The target is NifQ, a nitrogen fixation protein from an unclassified Psychromonas, or possibly one domain of it. Its site is mostly helical, with neighboring loops, and the binder is a nanobody. All structures and binding effects here are computed and still await experimental testing.

Target: MQKNANYDEYRHIGERPIIFPFSCSVDLSALNQIFFKQIISAQLTGKAALPHGLGLDSASYNEIVKKLNCTEINALEIQWQKSERSIIHQRAEIQEELLGLRGEERNELVNLLANDANQEISDAMQIAIIVATACLTSFHLWSSLGLQDRAQLGSLLKYNFPALHAKNKNNMRWKRFFYRCLCEQGGDYICKAPTCEACRSYAECFA

Starting nanobody: DVQLVESGGGLVQPGGSLRLSCAASESLSRINLVAWYRQGPGEQRELVAVITSRGKRNYADSVKGRFTISRDNAKNMVYLLMSNLRPEDTAVYYCNRLLEGPWGQGTQVTVSS

Predicted starting complex, target first:
């Protein structure tokens, strides 16, 4: 009953569109709402290493904030606009500049994540963009995202990218695992994981 | 440098269909992601659709079920098939590699009776 009217239009290309939100379970949507609230809150309060829009286009970011309809997030956005000269603002601008310089690297990471996205979760693409953007920083991935710990990051990745999550059989640090996957796809086994991101070695790795 | 050139826009009636094309200057197999964006008059640029190297697709809520993104690596082409068009789909459409810029000239789609 809830199939999209264009279903037959897609079947011959071997792919299925993400089914409209009514077909998605509330539990799946509810988990990403928690992640969005936490990441946005952390960015707006200087506890994440992300640009203000989280690496998303402005329309997508604004739609997420609107859908969350969270009084606390709305208040933080107002406070953010009033504090444009703050050190928190300046740090976010540095992350925006970093993203501008490393857009191709970010897109390789988005492609890696999105290829294994759970197609029943329509906002997995936005999560992929946010996670990929956080990978460009010098800190641990869960910390850059403003998450509580590695376990919460694991939950986020399992929910949105279950196939990719399952491939990390040796429980490698997630950022290191992602870059190893990219190196293996390119045939470069010796690709350096960004574990020393605050030093000269990190810059030479990604120059 | 890879260039992506949009084409196929035009004037169409509500309910009509149109196919946009995005031609890549180099092998599309080297381009992991291609996205379509649009910008209506006085509006922010909006991500409309994304296709990955393995053909995984994602769409904005506003176009789900009406638009289909596809890629043909042999022809170095990405397409956006738009059906059941509405006046609010009127915009300049851009294809890009999910980067903030640089943007091409885009292709104008106008949905009007």
């Amino acid at each position: 009953m809830q199939k999209n009217a264009n279903y037959d239009e897609y079947r011959h290309i071997g792919e299925r569109p993400i089914i409209f939100p009514f077909s998605c379970s509330v539990d799946l949507s509810a988990l990403n709402q928690i992640f969005f609230k936490q990441i946005i809150s952390a960015q707006l309060t200087g506890k994440a290493a992300l640009p203000h829009g989280l690496g998303l286009d402005s329309a997508s970011y604004n739609e997420i904030v609107k859908k969350l309809n969270c009084t606390e997030i709305n208040a933080l956005e107002i406070q953010w606009q009033k504090s444009e000269r703050s050190i928190i603002h300046q740090r976010a601008e540095i992350q925006e500049e970093l993203l501008g310089l490393r857009g191709e690297e970010r897109n390789e990471l988005v492609n890696l994540l999105a290829n294994d996205a759970n197609q029943e979760i329509s906002d997995a693409m936005q999560i992929a963009i946010i996670v990929a953007t956080a990978c460009l920083t010098s800190f641990h991935l869960w910390s850059s995202l403003g998450l509580q710990d590695r376990a919460q990051l694991g939950s986020l990745l399992k929910y949105n990218f279950p196939a990719l999550h399952a491939k990390n059989k040796n429980n490698m640090r997630w950022k290191r695992f992602f870059y190893r996957c990219l190196c293996e796809q390119g045939g470069d086994y010796i690709c350096k994981a960004p574990t020393c991101e605050a030093c000269r070695s990190y810059a030479e790795c990604f120059a | 440098d890879v260039q992506l050139v949009e084409s196929g826009g035009g004037l169409v009636q509500p309910g009509g269909s149109l196919r946009l094309s995005c031609a890549a200057s180099e092998s599309l197999s080297r381009i992991n992601l291609v996205a379509w964006y649009r910008q209506g008059p006085g509006e922010q640029r909006e991500l409309v659709a994304v296709i990955t190297s393995r053909g995984k697709r994602n769409y904005a809520d506003s176009v789900k079920g009406r638009f289909t993104i596809s890629r043909d690596n042999a022809k170095n082409m990405v397409y956006l098939l738009m059906s059941n068009l509405r006046p609010e789909d009127t915009a300049v459409y851009y294809c890009n590699r999910l980067l903030e810029g640089p943007w091409g000239q885009g292709t104008q789609v106008t949905v009007s009776s």

Numbering is sequential along each chain, not by an antibody scheme. Residues belong to the binder unless marked as the target's. Each mutant is built on and compared with the working design, the best so far.

Problem: Suppose the binder has leucine in place of Thr52, phenylalanine in place of Lys56 and valine in place of Leu98. Is it predicted to bind more poorly?

Solution: Yes, far more poorly, with no reliable pose. Leucine cannot repeat Thr52's hydrogen bond from CDR2 to target Asn115, and shorter valine may not reach target Val110 and Ile129 from CDR3.

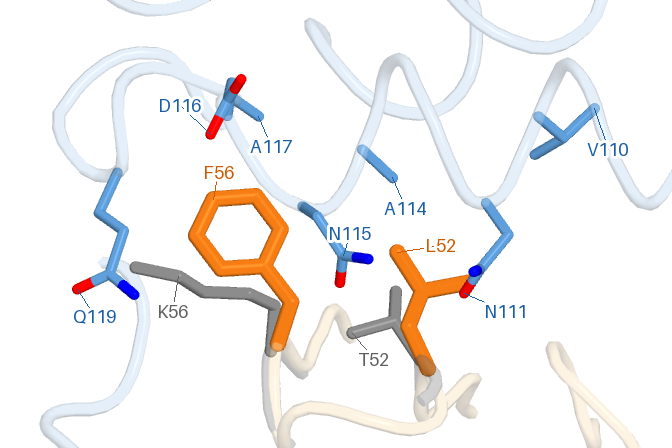
Phe56 and Leu52 overlaid on the earlier pose near target Asn115, with old side chains gray, new ones orange and target residues blue. Dashes in these pictures mark polar contacts in a single prediction; the description keeps to bonds found in a majority of the models.

Problem: Are histidine in place of Leu33, glutamine in place of Asn58 and lysine in place of Arg97 bad news for predicted binding?

Solution: Yes, it suffers greatly, and no dependable pose emerges. Polar histidine may fit poorly where CDR1's Leu33 meets target Val110. Asn58's hydrogen bond to target Ser122 and Arg97's salt bridge to target Glu104 are also at risk.

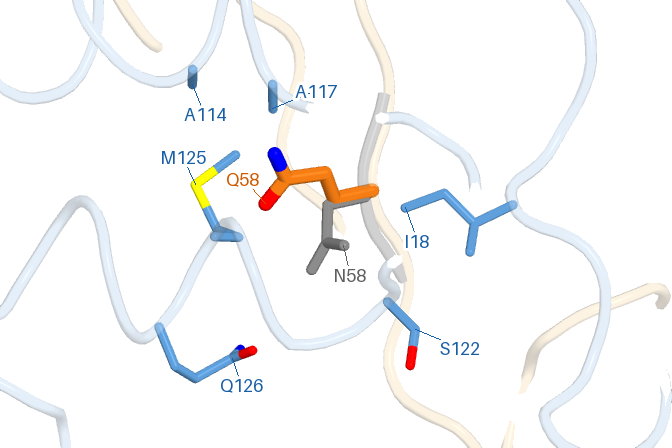
Glutamine in place of Asn58, overlaid on the earlier pose near target Ser122 and Met125.

Problem: True or false: alanine in place of Ser53, isoleucine in place of Gly55 and tyrosine in place of Arg57 weaken predicted binding.

Solution: True, severely, and the pose is uncertain. Alanine lacks the hydroxyl that bonds to target Asn111 and Asn115. The other two positions have no lasting contacts to lose, though replacing glycine may strain CDR2.

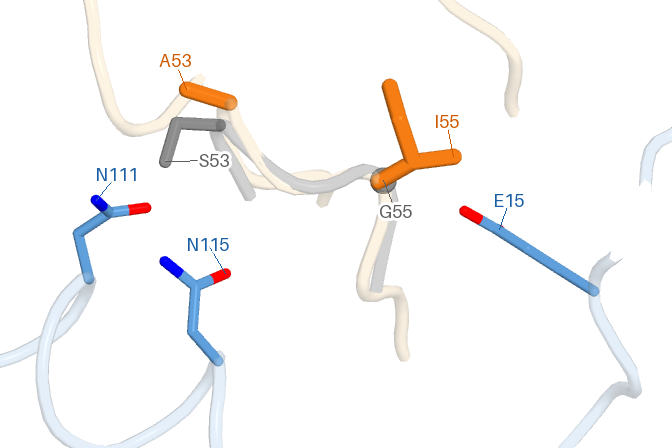
Ala53 and Ile55 overlaid on the earlier pose near target Asn111 and Asn115.

Problem: Does a mutant with aspartate in place of Ser53, arginine in place of Lys56 and glutamine in place of Leu99 bind better or worse in the model?

Solution: Better, and it becomes the working design. The pose shifts, with Asp53 keeping the hydrogen bonds to target Asn111 and Asn115. Where lysine only rests on target Asn115, arginine also bonds to the backbone of target Asn115 and Ala117. Gln99 merely grazes the target, and no substitution can be credited alone.

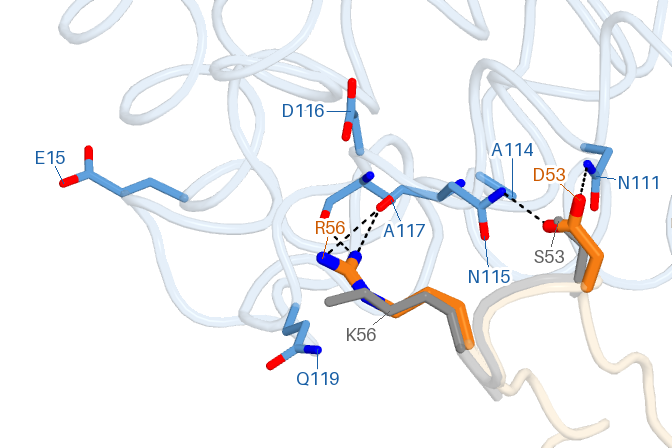
Arg56 and Asp53 beside target Asn111, Asn115 and Ala117.

Problem: Suppose it has lysine in place of Arg57, phenylalanine in place of Asn58 and phenylalanine in place of Gln99. Is poorer binding expected?

Solution: No, better, and all three carry forward. Phe58 trades hydrogen bonds to target Ser122 and Gln126 for packing across target Ala114, Ala117 and Met125. Phe99 settles against target Arg106, Asn107, Val110 and Ile129, while Lys57 hardly touches. Covering nonpolar surface probably outweighs the lost bonds, including Leu98's to target Arg106.

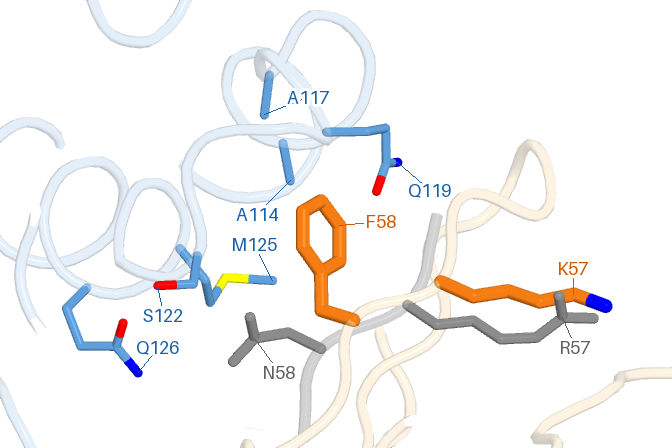
Phe58 and Lys57 near target Ala114, Ala117, Gln119 and Met125.

Problem: Do isoleucine in place of Thr52, threonine in place of Asp53 and isoleucine in place of Leu98 hurt modelled binding?

Solution: Yes, badly. Positions 52 and 53 both lose their hydrogen bonds to target Asn115, and position 98 loses target Val110. Preserved packing at 52 apparently cannot compensate.

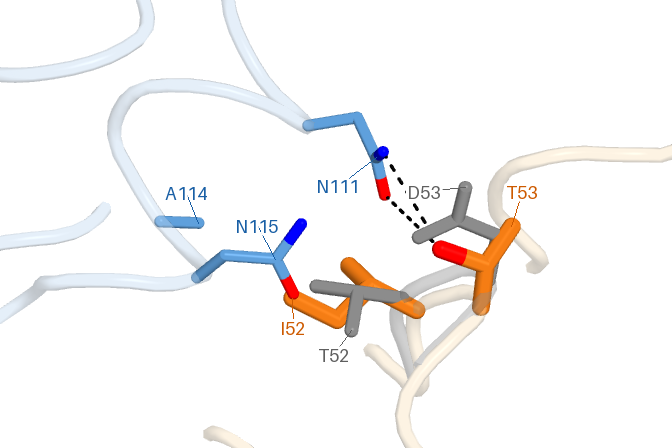
Ile52 and Thr53 near target Asn111, Ala114 and Asn115.

Problem: True or false: lysine in place of Thr52, tyrosine in place of Asp53 and glutamate in place of Phe99 lower predicted affinity.

Solution: True, by a wide margin. The binder adopts a different pose, pairing Lys52 with target Glu93 and Glu99 with target Arg91. These salt bridges seem a poor exchange for the original hydrogen bonds and aromatic packing.

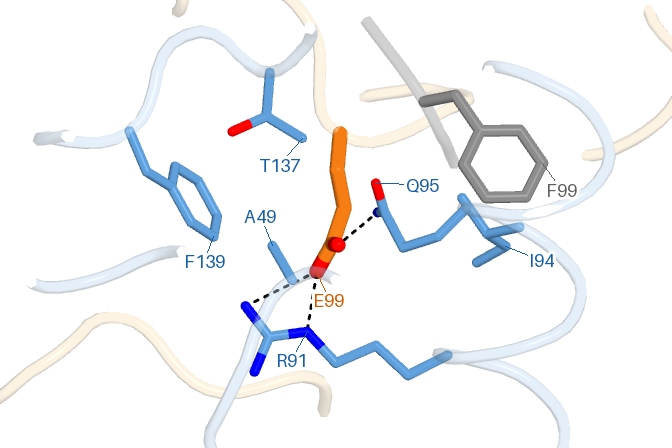
Glutamate in place of Phe99 near target Arg91 and Phe139, with the old binder overlaid on the new pose.

Problem: With threonine in place of Val50, asparagine in place of Thr52 and alanine in place of Phe58, is predicted binding better or worse?

Solution: Much worse, with no trustworthy pose. Val50 and Phe58 both cover target Met125, so adding a hydroxyl to one and removing the other's ring plausibly spoils that nonpolar contact.

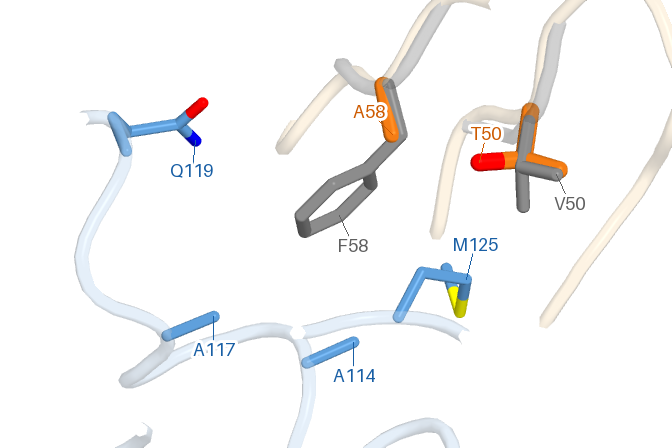
Ala58 and Thr50 overlaid on the earlier pose near target Ala114 and Met125.

Problem: Suppose it has asparagine in place of Thr52, asparagine in place of Asp53 and leucine in place of Phe99. Does computed binding fall?

Solution: Yes, steeply. Asn52 bonds to target Asn111 and Asn115 but no longer packs on target Ala114, and Asn53 loses target Asn115. Leu99 leaves target Asn107 and Val110 for target Leu56 and Asp57. Polarity alone seems insufficient without the matching shape.

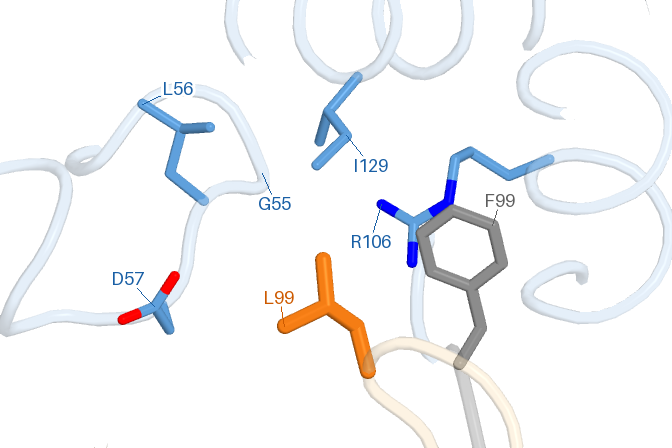
Leucine in place of Phe99 near target Leu56 and Ile129, with the old binder overlaid on the new pose.

Problem: Are leucine in place of Thr52 and tyrosine in place of Phe99 bad news for expected binding?

Solution: Yes, it drops. Leu52 keeps the packing but lacks the hydrogen bond to target Asn115. Tyr99 leaves phenylalanine's patch for the target's Leu99, perhaps because its hydroxyl is hard to accommodate.

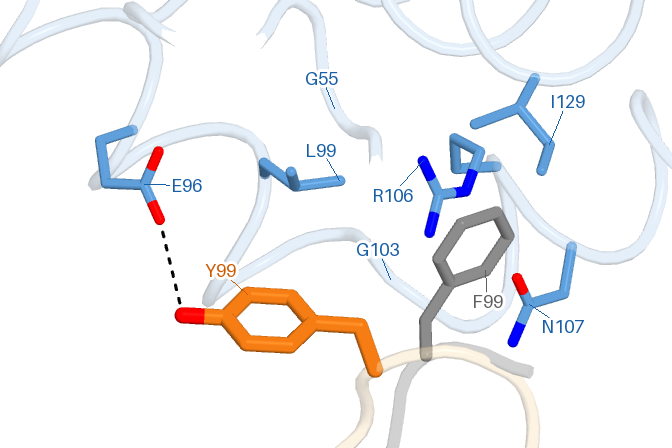
Tyrosine in place of Phe99, with target Leu99, Arg106 and Ile129.

Problem: True or false: serine in place of Asp53 and isoleucine in place of Arg97 weaken modelled binding.

Solution: True, markedly. Serine keeps aspartate's hydrogen bonds, and Arg97 only brushes target Glu104 and Asn107 in the working design. Thr52 and Phe99 lose a little packing, but the contacts do not explain so large a drop.

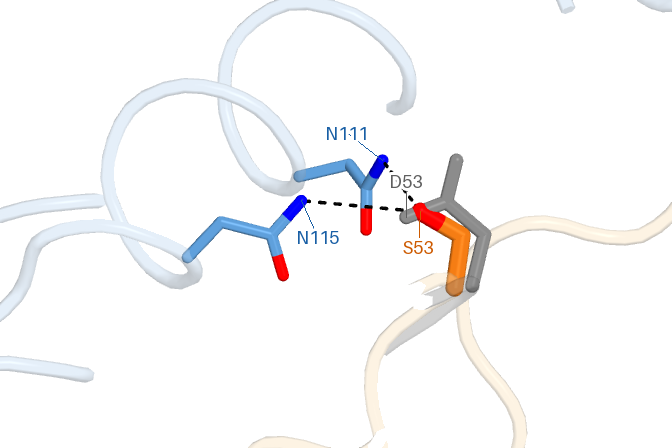
Serine in place of Asp53 beside target Asn111 and Asn115.

Problem: Is a mutant with lysine in place of Asp53 and histidine in place of Arg54 predicted to bind better or worse?

Solution: Far worse, and its placement is unreliable. Long, positive lysine probably cannot reproduce aspartate's bonds to target Asn111 and Asn115, and histidine may disturb Arg54's packing on the latter.

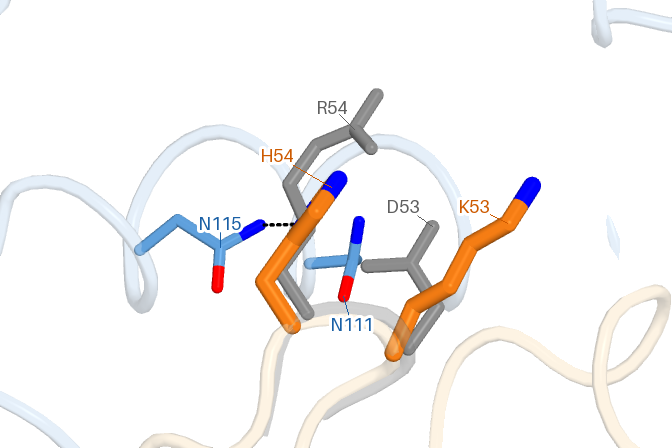
Lys53 and His54 with target Asn111 and Asn115.

Problem: Suppose it has aspartate in place of Val50 and glycine in place of Arg54. Is it a poorer binder in the model?

Solution: Yes, much poorer, with no settled pose. Burying a charge against target Met125 is likely costly, and glycine removes the side chain resting on target Asn115.

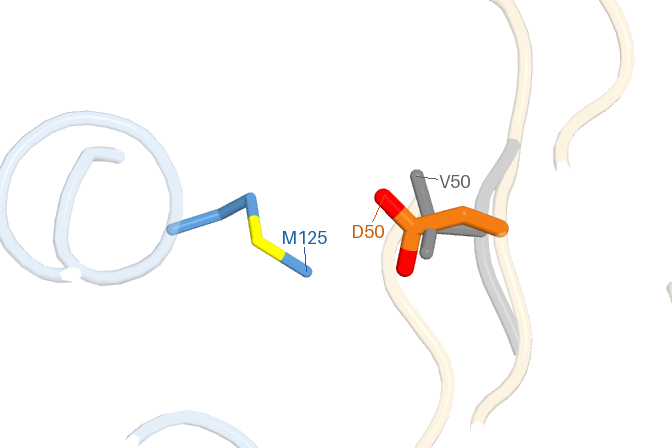
Aspartate in place of Val50, overlaid on the earlier pose beside target Met125.

Problem: Do tyrosine in place of Asp53 and tyrosine in place of Phe58 harm predicted binding?

Solution: Yes, heavily, and no convincing pose appears. A ring at 53 may be too bulky beside target Asn111 and Asn115, while a hydroxyl at 58 may not suit the patch around target Met125.

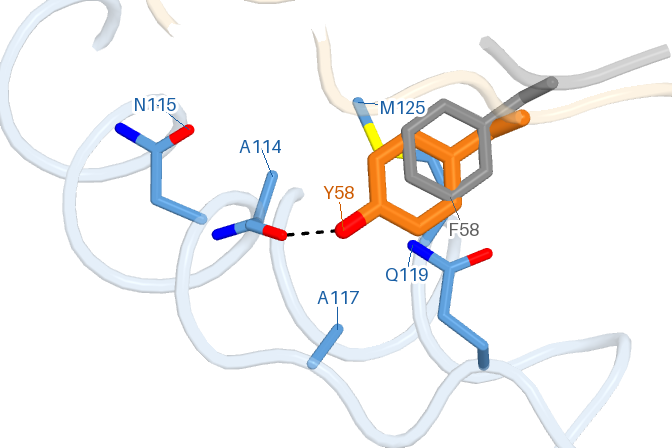
Tyrosine in place of Phe58, with target Ala114, Ala117 and Met125.

Problem: True or false: aspartate in place of Gly55 and glycine in place of Glu100 weaken computed binding.

Solution: False, it strengthens, making this the working design. Neither new residue holds a steady contact, and Glu100 only grazes target Asn107 beforehand. Phe99 loses target Val110 but gains a backbone hydrogen bond to target Asn107, which Asn32 now touches too. Glycine may let CDR3 reseat itself.

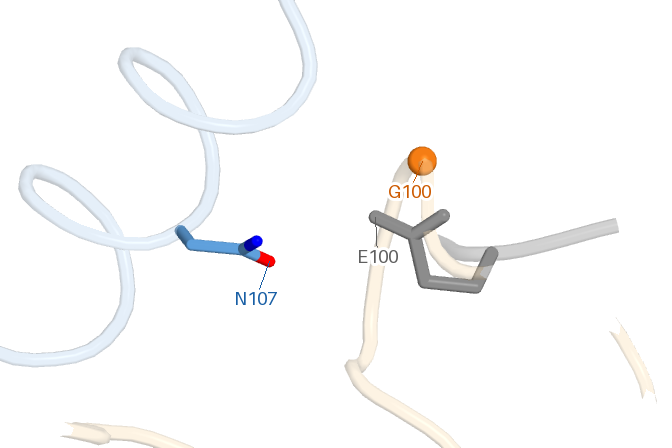
Glycine in place of Glu100 near target Asn107.

Problem: With glycine in place of Asp55 and lysine in place of Arg56, is expected binding better or worse?

Solution: Neither, it is about the same, so the working design stands. Position 55 stays out of contact, while lysine loses arginine's bonds to the backbone of target Asn115 and Ala117. Those bonds and Asp55 therefore look dispensable.

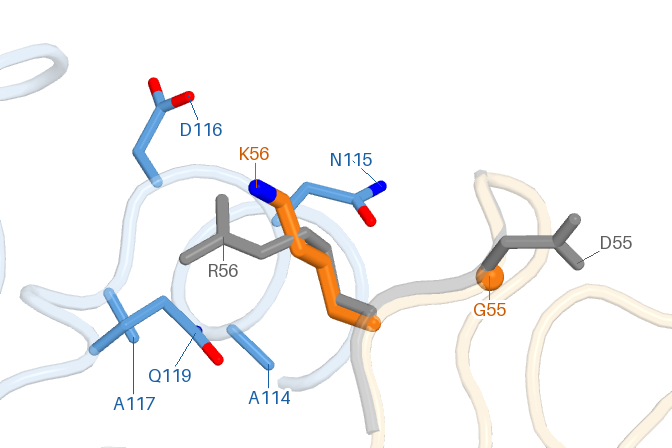
Lys56 and Gly55 near target Asn115, Ala117 and Gln119.

Problem: Suppose it has glutamine in place of Asn32, phenylalanine in place of Leu98 and serine in place of Phe99. Does predicted binding decline?

Solution: Yes. Gln32 loses target Asn107, although Phe98 extends leucine's packing to target Asn107 and Met125. Ser99 hydrogen-bonds to target Arg106 and Asn107, but these gains apparently cannot replace the ring at 99.

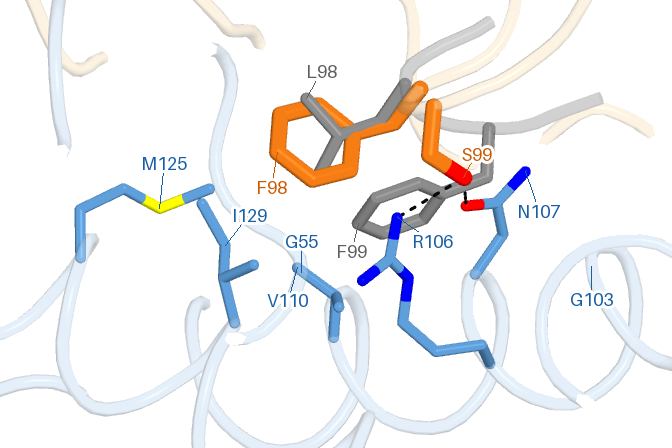
Ser99 and Phe98 near target Arg106, Asn107, Met125 and Ile129.

Problem: Are serine in place of Leu33, histidine in place of Asp53 and valine in place of Phe99 bad news for modelled binding?

Solution: Yes, it falls sharply. Ser33 swaps packing on target Asn107, Val110 and Asn111 for a hydrogen bond to the last. His53 bonds only to target Asn115, and Val99 loses target Gly103 and Arg106. Framework Leu47 also loses its bond to target Asp57, suggesting a wider disturbance.

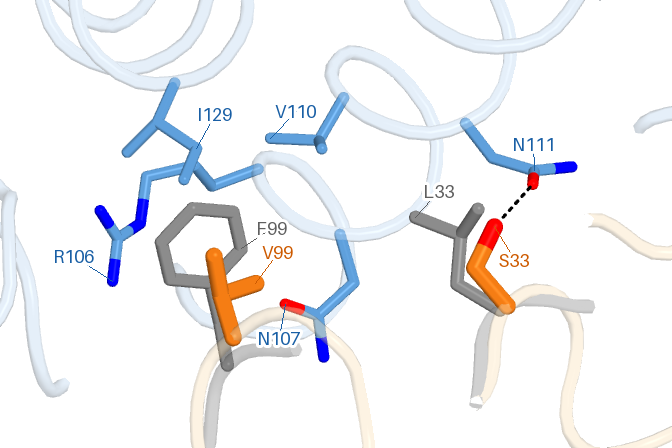
Val99 and Ser33 near target Val110, Asn111 and Ile129, with the old binder overlaid on the new pose.

The best design carries Asp53, Asp55, Arg56, Lys57, Phe58, Phe99 and Gly100. It is predicted to bind far better than the start, with a confidently modelled interface.

Final nanobody: DVQLVESGGGLVQPGGSLRLSCAASESLSRINLVAWYRQGPGEQRELVAVITDRDRKFYADSVKGRFTISRDNAKNMVYLLMSNLRPEDTAVYYCNRLFGGPWGQGTQVTVSS

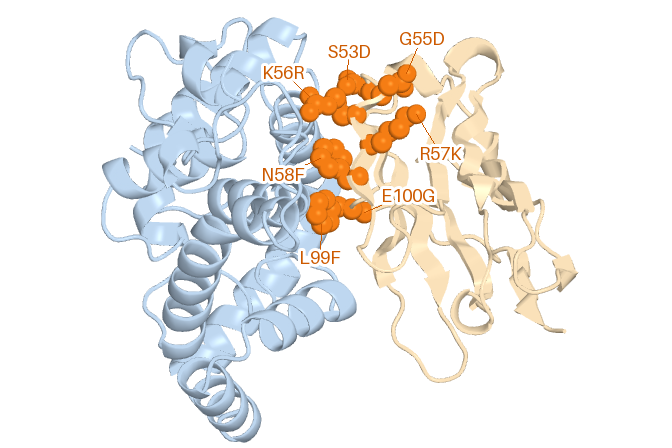
The final complex, with the target pale blue, the binder pale orange and side chains that differ from the start as orange spheres.

Because substitutions come in groups, preferences at single positions are inferred. The predictions favor compact hydrogen-bonding side chains, Thr52 and Asp53, facing target Asn111 and Asn115. They favor nonpolar ones on either side: Val50 and Phe58 over target Met125, Leu33 and Leu98 over target Val110, and Phe99 between target Arg106 and Ile129, followed by flexible Gly100. Arg54 rests on target Asn115, Asp61 and Arg97 pair with target Lys67 and Glu104, and position 56 accepts arginine or lysine. The predictions discourage bulk at 53, losing the hydroxyl at 52, polar groups at 33 and 50, and smaller or more polar replacements for Phe58 and Phe99.